The target is a DUF2642 domain-containing protein from Bacillaceae: MVKVNPNSQPNVVFVSNVESYLYQQLMRLNGKHIAVQTTRSTLQGILTMLTPDHIVLDVSGTPFFIRNQQIVWVTQAL

We start from this antibody Fv, numbered sequentially along each chain: VH: QVQLQQPGTELVKPGASVKLSCKASGYTFTSSIMHWVKQRPGQGLEWIGHIHPRTGYTNYNEKFKRMATLTVDKSSSTAYMQLSSLTSEDSAVYYCARVSYSNRRRDEYWGQGTSVTVSS VL: EIQMTQTTSSLSASLGDRVTISCRASQDIEKDLNWYQQKPDGTVKLLIYYTSRLDSGVPSRFSGSGSGTDYSLTISNLEQEDIATYFCQQDYYNPYTFGGGTKLEIK

Predicted complex (target, then binder):
């Protein structure tokens, strides 16, 4: 089920009905060190790019292309 | 040891462009984010943007998007900021700052800044 | 854009004192708050990130606290080298805005 936020965040581009709130948080974390739980593992690295269907996480110089649908949770890795 | 070398001063005419450099040493240039910050006397510090040197991916303060362009040259470990269409309000000190993370610790170093003077 | 307010622009204290510098954000910044020190020669250093975490090499007499919109930097046992201007910065949402600064002087 998708909840539509009324126009409170005009800079947000919806990439899917289900993933729009996660995408908003990821946009805030651009260039920050984050931890990402995928369906298979936890990765930590710098969030270097967001696209409509995936993110790129730089894990010690190795880019990981993580499909948005494979993300279980994210947090800033403090 | 980390060093960020910036030229001390730049003199430019109104309407011109300037390309400010920030030469990094003492760390792996592509493993850290490079930030740029403006400081005018009386207006404090303003974040301009950052660049990820490995990918070239950038993130800008909207206020500076029309006049600032961040780039890197990986082979010389140098970050650049080009400022275009300069006015007297752009006279300021411009800092580069390197931000890295390891073992859940943030580590941050600032250059000494470049003083840009825009005068007719 | 998130406004950062440091209402005290200048502060005088004696060596050995404990001083507290306040910073207020115009909205909740989820503790994503940094403190910077700028020496009179222009040198800038990060002191504290994420409200209370010390950057490498920062003396333990510096500490930070806060949540929501209200944050503070505390310097205990003030030393001569602590003469500087102190800036807060929210690191939560672009643009990552700074407070106006608090200049600390030793009397």
């Amino acid at each position: 089920m998708v909840k539509v936020n009324p126009n409170s965040q005009p800079n947000v581009v919806f990439v899917s009905n289900v993933e729009s709130y996660l995408y908003q948080q990821l946009m805030r974390l651009n260039g920050k060190h984050i931890a990402v739980q995928t369906t298979r593992s936890t990765l930590q690295g710098i969030l270097t790019m967001l696209t409509p269907d995936h993110i790129v996480l730089d894990v010690s110089g190795t880019p990981f292309f993580i499909r948005n649908q494979q993300i279980v949770w994210v947090t800033q890795a403090l | 040891q980390v060093q960020l070398q910036q030229p001390g001063t730049e003199l430019v005419k109104p309407g011109a462009s300037v390309k400010l450099s920030c030469k990094a040493s003492g760390y792996t240039f592509t493993s850290s984010i490079m930030h740029w910050v403006k400081q005018r006397p009386g207006q404090g510090l303003e974040w301009i943007g950052h660049i990820h040197p490995r990918t070239g991916y950038t993130n800008y303060n909207e206020k500076f998007k029309r006049m600032a362009t961040l780039t890197v040259d990986k082979s010389s470990s140098t970050a650049y900021m080009q400022l275009s269409s300069l006015t007297s309000e752009d006279s300021a000190v411009y800092y580069c700052a390197r931000v890295s993370y390891s073992n859940r610790r943030r580590d941050e170093y600032w250059g000494q800044g470049t003083s840009v003077t825009v005068s007719s | 854009e998130i406004q950062m307010t440091q209402t005290t622009s200048s502060l005088s204290a004696s060596l050995g004192d404990r001083v507290t510098i306040s910073c207020r954000a115009s909205q909740d910044i989820e503790k994503d708050l940094n403190w910077y020190q700028q020496k009179p020669d222009g040198t800038v250093k990060l002191l504290i990130y994420y409200t209370s975490r010390l950057d490498s090499g920062v003396p333990s007499r510096f500490s930070g606290s806060g949540s929501g919109t209200d944050y503070s930097l505390t310097i205990s046992n003030l030393e001569q080298e602590d003469i500087a201007t102190y800036f807060c910065q929210q690191d939560y949402y672009n643009p990552y805005t700074f407070g106006g600064g608090t200049k600390l002087e030793i009397k």

Every structure and change in binding here is predicted, not measured.

## Design 1

We begin with VH Arg104Met + VL Asp32His + VL Tyr93Glu. On the target, the original residues respectively graze Leu78, form a salt bridge with Lys32 and lie against Arg28. By the model's reckoning, this variant binds more weakly than our reference, the starting antibody. No reliable pose emerges, but losing the acid beside target Lys32 may contribute.

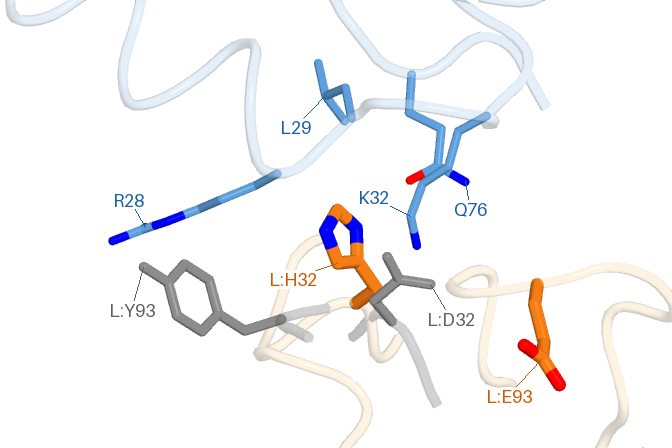
VL Asp32His + VL Tyr93Glu, old side chains gray and new ones orange, with target Arg28, Lys32 and Gln76 in blue. In every panel, a dashed line is a polar contact in that particular model; some don't hold up in repeat predictions, and the text doesn't count them.

## Design 2

In VH Thr55Arg + VH Tyr101Asn + VL Tyr92Gln, the outgoing threonine brushes target Thr48, and the tyrosines rest on target His33 and Arg28. The prediction classes it as affinity-lowering. Its pose is uncertain; removing two rings plausibly costs packing surface.

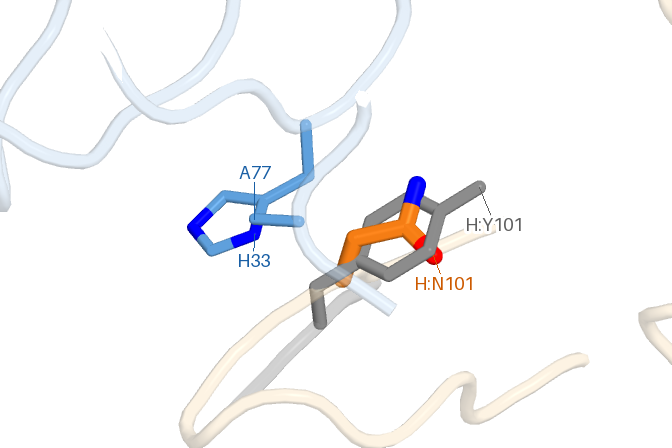
VH Tyr101Asn, overlaid on the reference pose, near target His33 and Ala77.

## Design 3

VH Arg54Tyr + VL Asp32Trp + VL Tyr93Leu replaces the salt-bridge partners of target Asp58 and Lys32, plus a ring against target Arg28. It is expected to weaken binding. Without a dependable structure, we can only suspect the missing charge pairs.

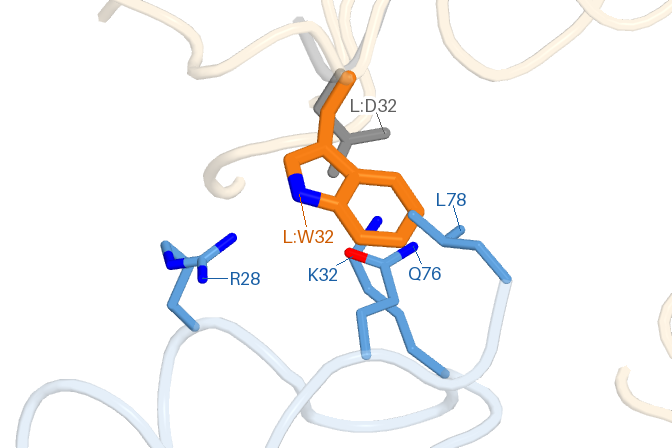
VL Asp32Trp, overlaid on the reference pose, near target Arg28 and Lys32.

## Design 4

Next comes VH Arg54Asn + VL Tyr50Lys. The arginine pairs with target Asp58 and touches Gly61, while the tyrosine covers target Leu78. The computed binding verdict is unfavorable. The geometry is unresolved, though short, neutral asparagine cannot supply a salt bridge.

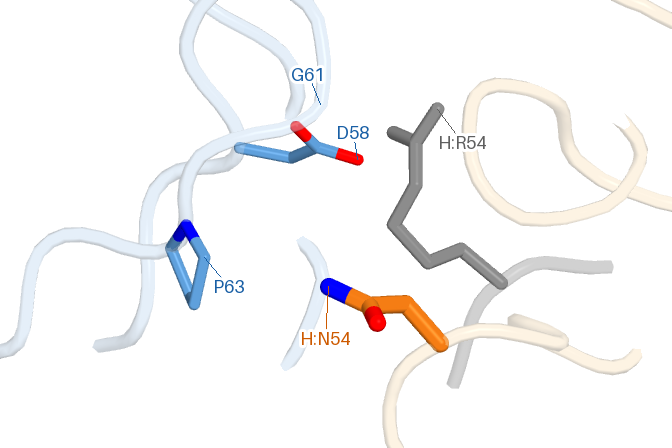
VH Arg54Asn with target Asp58, Gly61 and Pro63.

## Design 5

VH Arg54Thr + VL Asp32Tyr changes just two residues, those paired with target Asp58 and Lys32. Predicted binding deteriorates versus the reference. We get no trustworthy pose, but both replacements are neutral, suggesting that at least one charge matters.

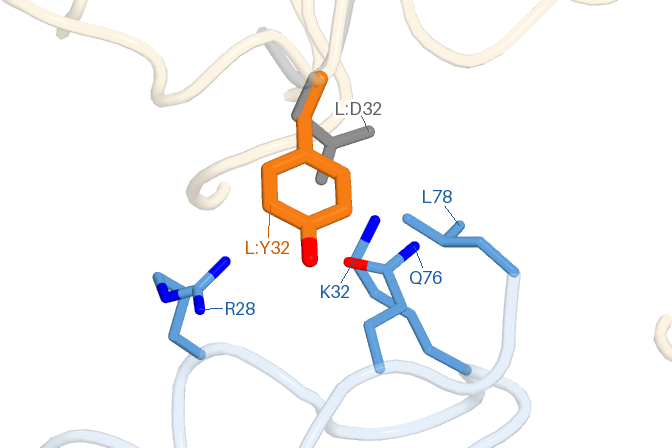
VL Asp32Tyr, overlaid on the reference pose, near target Arg28 and Lys32.

## Design 6

Now take VH Ser31Thr + VL Asp32Asn + VL Arg53Tyr. On the target, the serine skims Ile46, the aspartate pairs with Lys32, and the arginine hydrogen-bonds to Leu78's backbone. The model reckons this a weaker binder, without settling its placement. Asparagine keeps aspartate's shape but drops its charge, one possible cause.

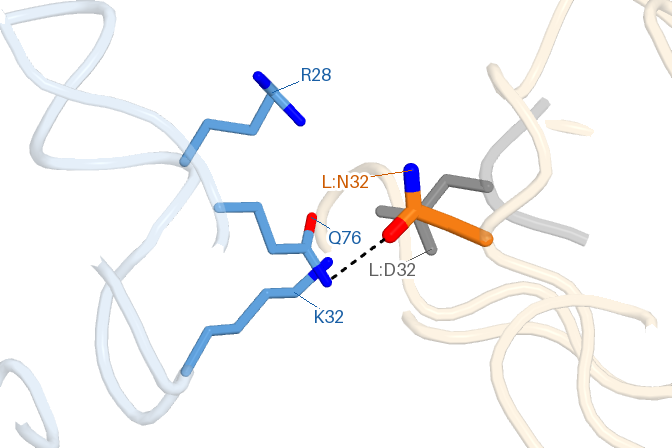
VL Asp32Asn with target Arg28, Lys32 and Gln76.

## Design 7

VL Tyr92Trp + VL Tyr93Asp exchanges two rings that lean on target Arg28. It is predicted to be roughly affinity-preserving, and the reference stays. The tryptophan keeps that packing, the aspartate hardly reaches, and VH His50 picks up target Asn30. Perhaps one large ring suffices here, or the new contact compensates.

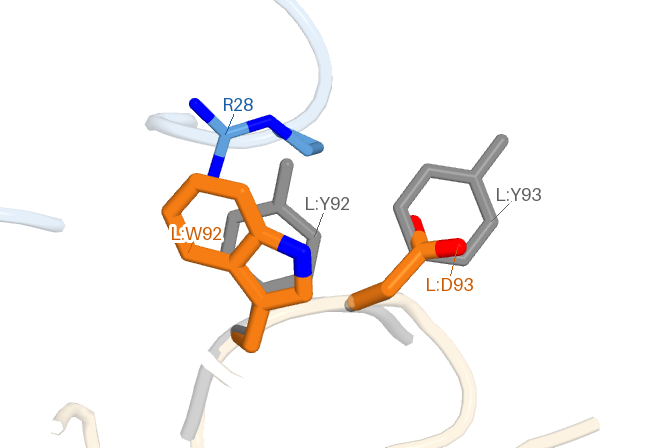
VL Tyr92Trp + VL Tyr93Asp with target Arg28.

## Design 8

In VH Thr55Tyr + VH Tyr101Arg + VL Asp32Glu, the old residues respectively graze target Thr48, rest on His33 and pair with Lys32. The combination is expected to improve binding, and becomes our reference.

VH Tyr55 now spreads over target Thr48, Asp58 and Pro63. VH Arg101 keeps target His33 and adds Ala77, hydrogen-bonding to its backbone. VL Glu32, still acidic but one carbon longer, bridges both target Arg28 and Lys32. Extra reach probably helps, though we cannot credit any one substitution.

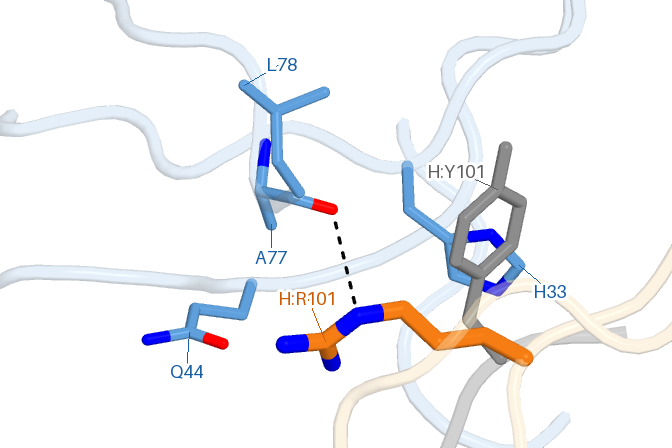
VH Tyr101Arg with target His33, Gln44, Ala77 and Leu78.

## Design 9

Consider VH His52Phe + VH Ser102Arg + VH Asn103Gly. The histidine touches target Thr48 and hydrogen-bonds to Asp58; the other two make no lasting contact. The predicted verdict is favorable, so all three carry forward.

VH Phe52 lies across target Gly31, Ile46 and Thr48, VH Gly103 brushes the target, and VH Arg102 stays free. Nearby, VH Arg101 takes over target Ile46 from VH Ile33, giving up target His33 and the Ala77 hydrogen bond. Nonpolar packing may outweigh the lost polar bonds, and glycine may let its loop resettle.

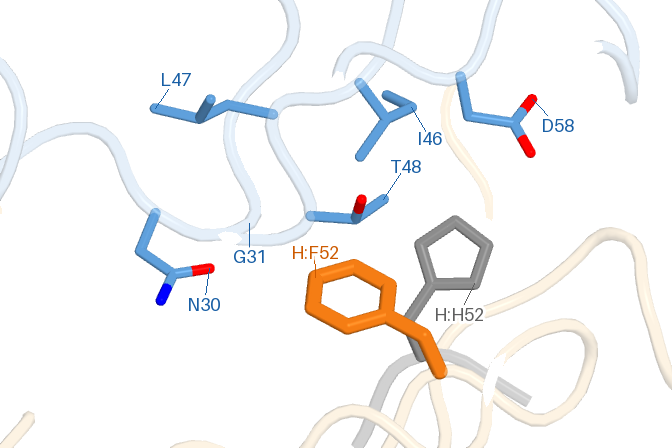
VH His52Phe with target Gly31, Ile46, Thr48 and Asp58.

## Design 10

VH Ile33Pro + VH Arg101Lys alters an isoleucine on target Gly31 and an arginine on target Ile46, close to the like-charged Lys32. By the model's estimate, this binds far more weakly than the reference. The proline makes no steady contact, and the lysine only grazes target His33. Lost packing is a likely cause, and proline may also strain the backbone.

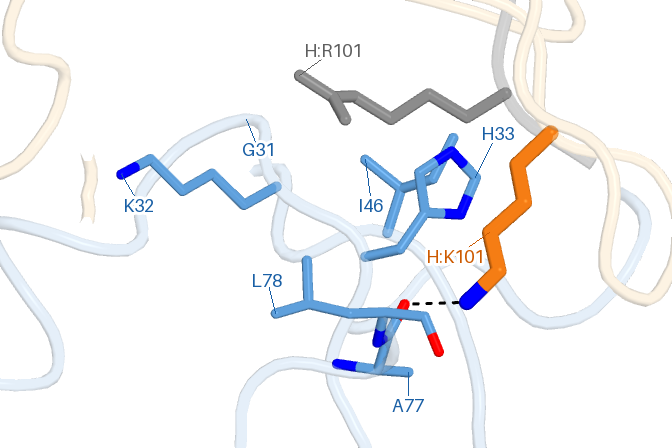
VH Arg101Lys with target Lys32, His33, Ile46 and Ala77.

## Design 11

With VH Ile33Met + VH Asn59Tyr, we replace residues resting on target Gly31 and Asn30. The pair is computed to be affinity-enhancing and becomes the reference.

Both contacts survive, and VH Tyr59 adds a hydrogen bond to the backbone of target Met27. VH Arg101 leaves target Ile46 and regains His33 and Ala77, while contacts from VH Arg104 to target Leu78 and VL Glu32 to target Gln76 lapse. The added backbone hydrogen bonds may explain the gain.

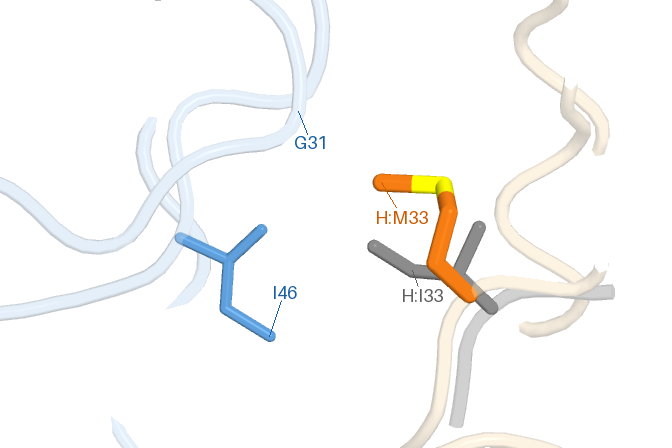
VH Ile33Met with target Gly31 and Ile46.

## Design 12

VH Arg54Asn + VH Tyr55Asp changes two partners of target Asp58, one salt-bridged and one hydrogen-bonded. This is expected to weaken binding greatly. No credible pose results, but removing a positive charge and placing an acid near an acid could turn attraction into repulsion.

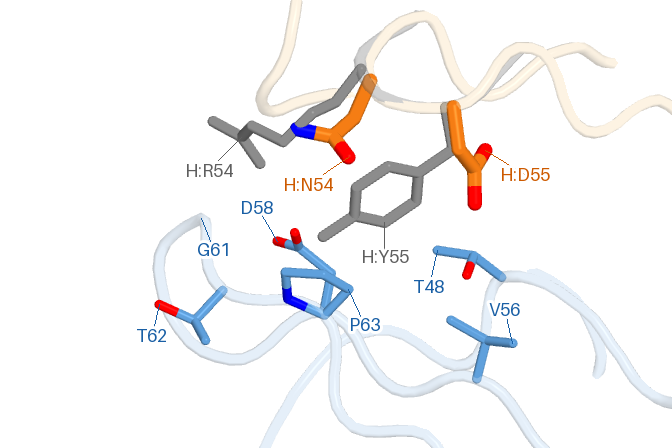
VH Arg54Asn + VH Tyr55Asp, overlaid on the reference pose, near target Thr48, Asp58 and Pro63.

## Design 13

Next is VH Phe52Met + VL Tyr92Thr + VL Tyr96Leu. The phenylalanine covers target Ile46, Thr48 and Asp58; VL Tyr92 meets target Arg28; VL Tyr96 skims target Arg28, Asn30 and Lys32. The modelled verdict is strongly unfavorable. Placement is uncertain, but smaller side chains may leave gaps where three rings sat.

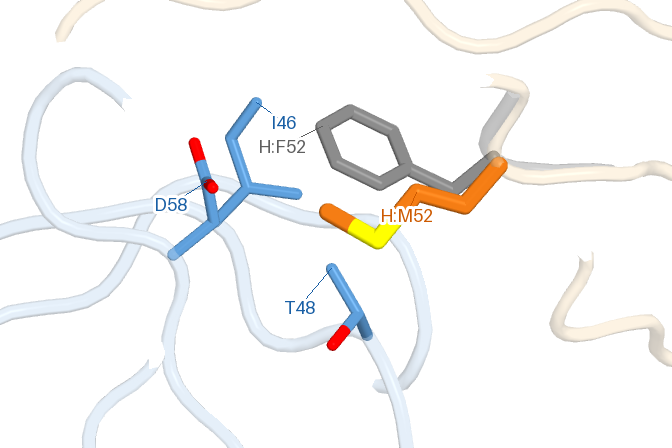
VH Phe52Met, overlaid on the reference pose, near target Ile46, Thr48 and Asp58.

## Design 14

VH Tyr59Asn + VL Glu32Asp + VL Asp55Ser restores two starting residues and changes one without steady contact. The tyrosine holds target Met27 and Asn30, the glutamate target Arg28 and Lys32. Computed binding falls below the reference. The hydrogen bond to target Met27 and the bridge to Arg28 disappear, although VL Asp91 gains a bridge to target Lys32. Reach again seems to matter.

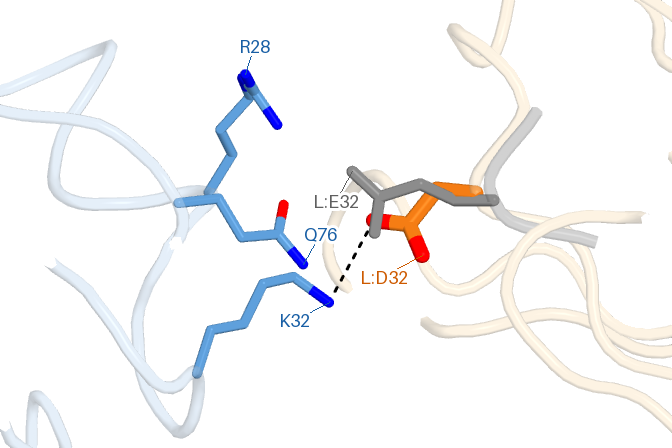
VL Glu32Asp with target Arg28, Lys32 and Gln76.

## Design 15

In VH Ser31Phe + VH Tyr57Ile + VH Tyr59Ser, the serine brushes target Ile46, the first tyrosine covers target Thr48, Met49 and Val56, and the second holds target Met27 and Asn30. The model judges this a much weaker binder and offers no firm pose. Losing both rings could be responsible, as could crowding by the phenylalanine.

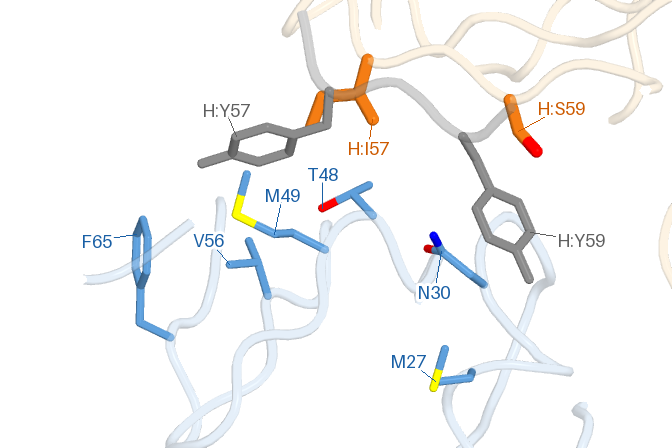
VH Tyr57Ile + VH Tyr59Ser with target Met27, Asn30, Met49 and Val56.

## Design 16

VH Met33Leu + VH Tyr57Pro + VH Arg101Tyr involves the residues on target Gly31, on the Thr48, Met49 and Val56 patch, and on His33 and Ala77. The prediction labels it sharply affinity-lowering. On the target, leucine retains Gly31, but proline keeps only Thr48 and tyrosine only His33. Those losses apparently outweigh new contacts from VH Gly103 and VH Arg104.

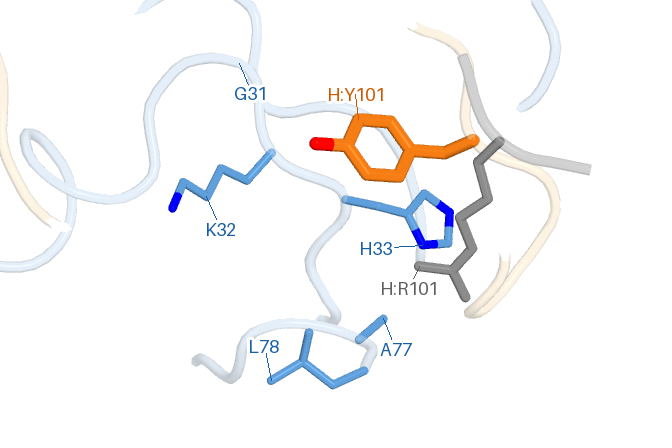
VH Arg101Tyr with target His33, Ala77 and Leu78.

## Design 17

Take VH Tyr55Phe + VH Arg101Lys + VL Tyr93Glu. The outgoing residues respectively hydrogen-bond to target Asp58, hydrogen-bond to the Ala77 backbone and lean on Arg28. Binding is expected to weaken substantially. With no reliable pose, we turn to chemistry: phenylalanine lacks the hydroxyl, and lysine lacks arginine's flat array of donors, so both bonds may suffer.

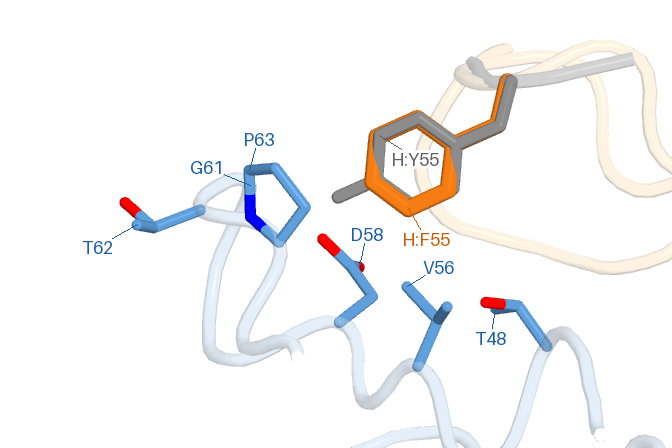
VH Tyr55Phe with target Thr48, Asp58 and Pro63.

## Design 18

VH Tyr57Arg + VH Tyr59Asp + VL Asp91Glu replaces the rings on the target's Met49 patch and Met27 backbone, plus a residue whose own backbone bonds to target Lys32. The predicted verdict is heavily unfavorable. That backbone bond persists, but VH Arg57 loses target Val56, and VH Asp59 merely grazes target Asn30. Contacts gained elsewhere seemingly cannot replace the tyrosines.

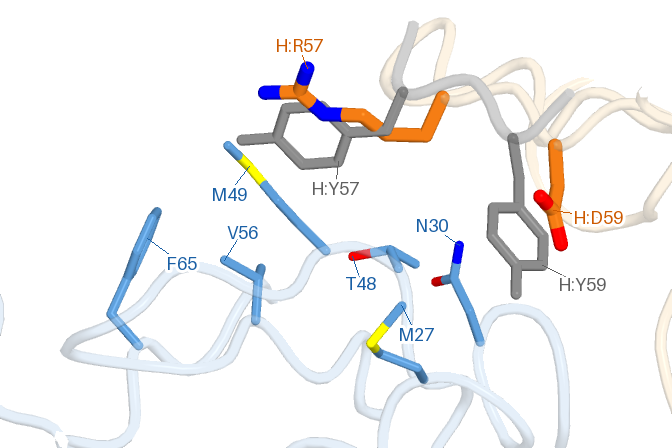
VH Tyr57Arg + VH Tyr59Asp with target Met27, Asn30, Met49 and Val56.

## What the predictions favor

Design 11 is the best overall, predicted to bind far better than the start, with a confidently modelled interface. It carries VH Ile33Met + His52Phe + Thr55Tyr + Asn59Tyr + Tyr101Arg + Ser102Arg + Asn103Gly, together with VL Asp32Glu.

Here is its sequence: VH: QVQLQQPGTELVKPGASVKLSCKASGYTFTSSMMHWVKQRPGQGLEWIGHIFPRYGYTYYNEKFKRMATLTVDKSSSTAYMQLSSLTSEDSAVYYCARVSRRGRRRDEYWGQGTSVTVSS VL: EIQMTQTTSSLSASLGDRVTISCRASQDIEKELNWYQQKPDGTVKLLIYYTSRLDSGVPSRFSGSGSGTDYSLTISNLEQEDIATYFCQQDYYNPYTFGGGTKLEIK

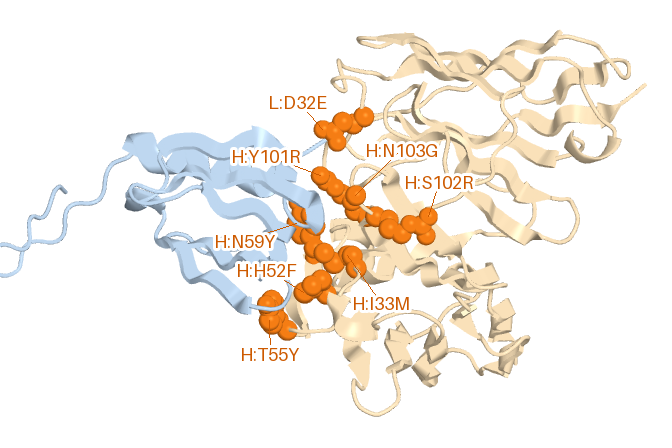
The final complex, target pale blue and binder pale orange, with side chains changed from the start as orange spheres.

So what does this target want? Substitutions always come in groups here, so each preference is an inference. The predictions favor matched charges: arginine at VH 54 for target Asp58, and glutamate at VL 32 to span target Arg28 and Lys32.

They also favor rings across the target's strands, with VH Phe52, Tyr55 and Tyr57 surrounding target Thr48, and long donors that reach its backbone: VH Tyr59 to target Met27, and VH Arg101 to target Ala77. Around these, VH Met33 covers target Gly31, VL Tyr50 and Arg53 meet target Leu78, and VL Tyr92 and Tyr93 meet target Arg28, where a tryptophan and aspartate pair is also tolerated.

They argue against neutralizing the salt bridges, putting an acid beside target Asp58, stripping out the rings, placing proline at VH 33 or 57, and assuming that lysine can stand in for VH Arg101.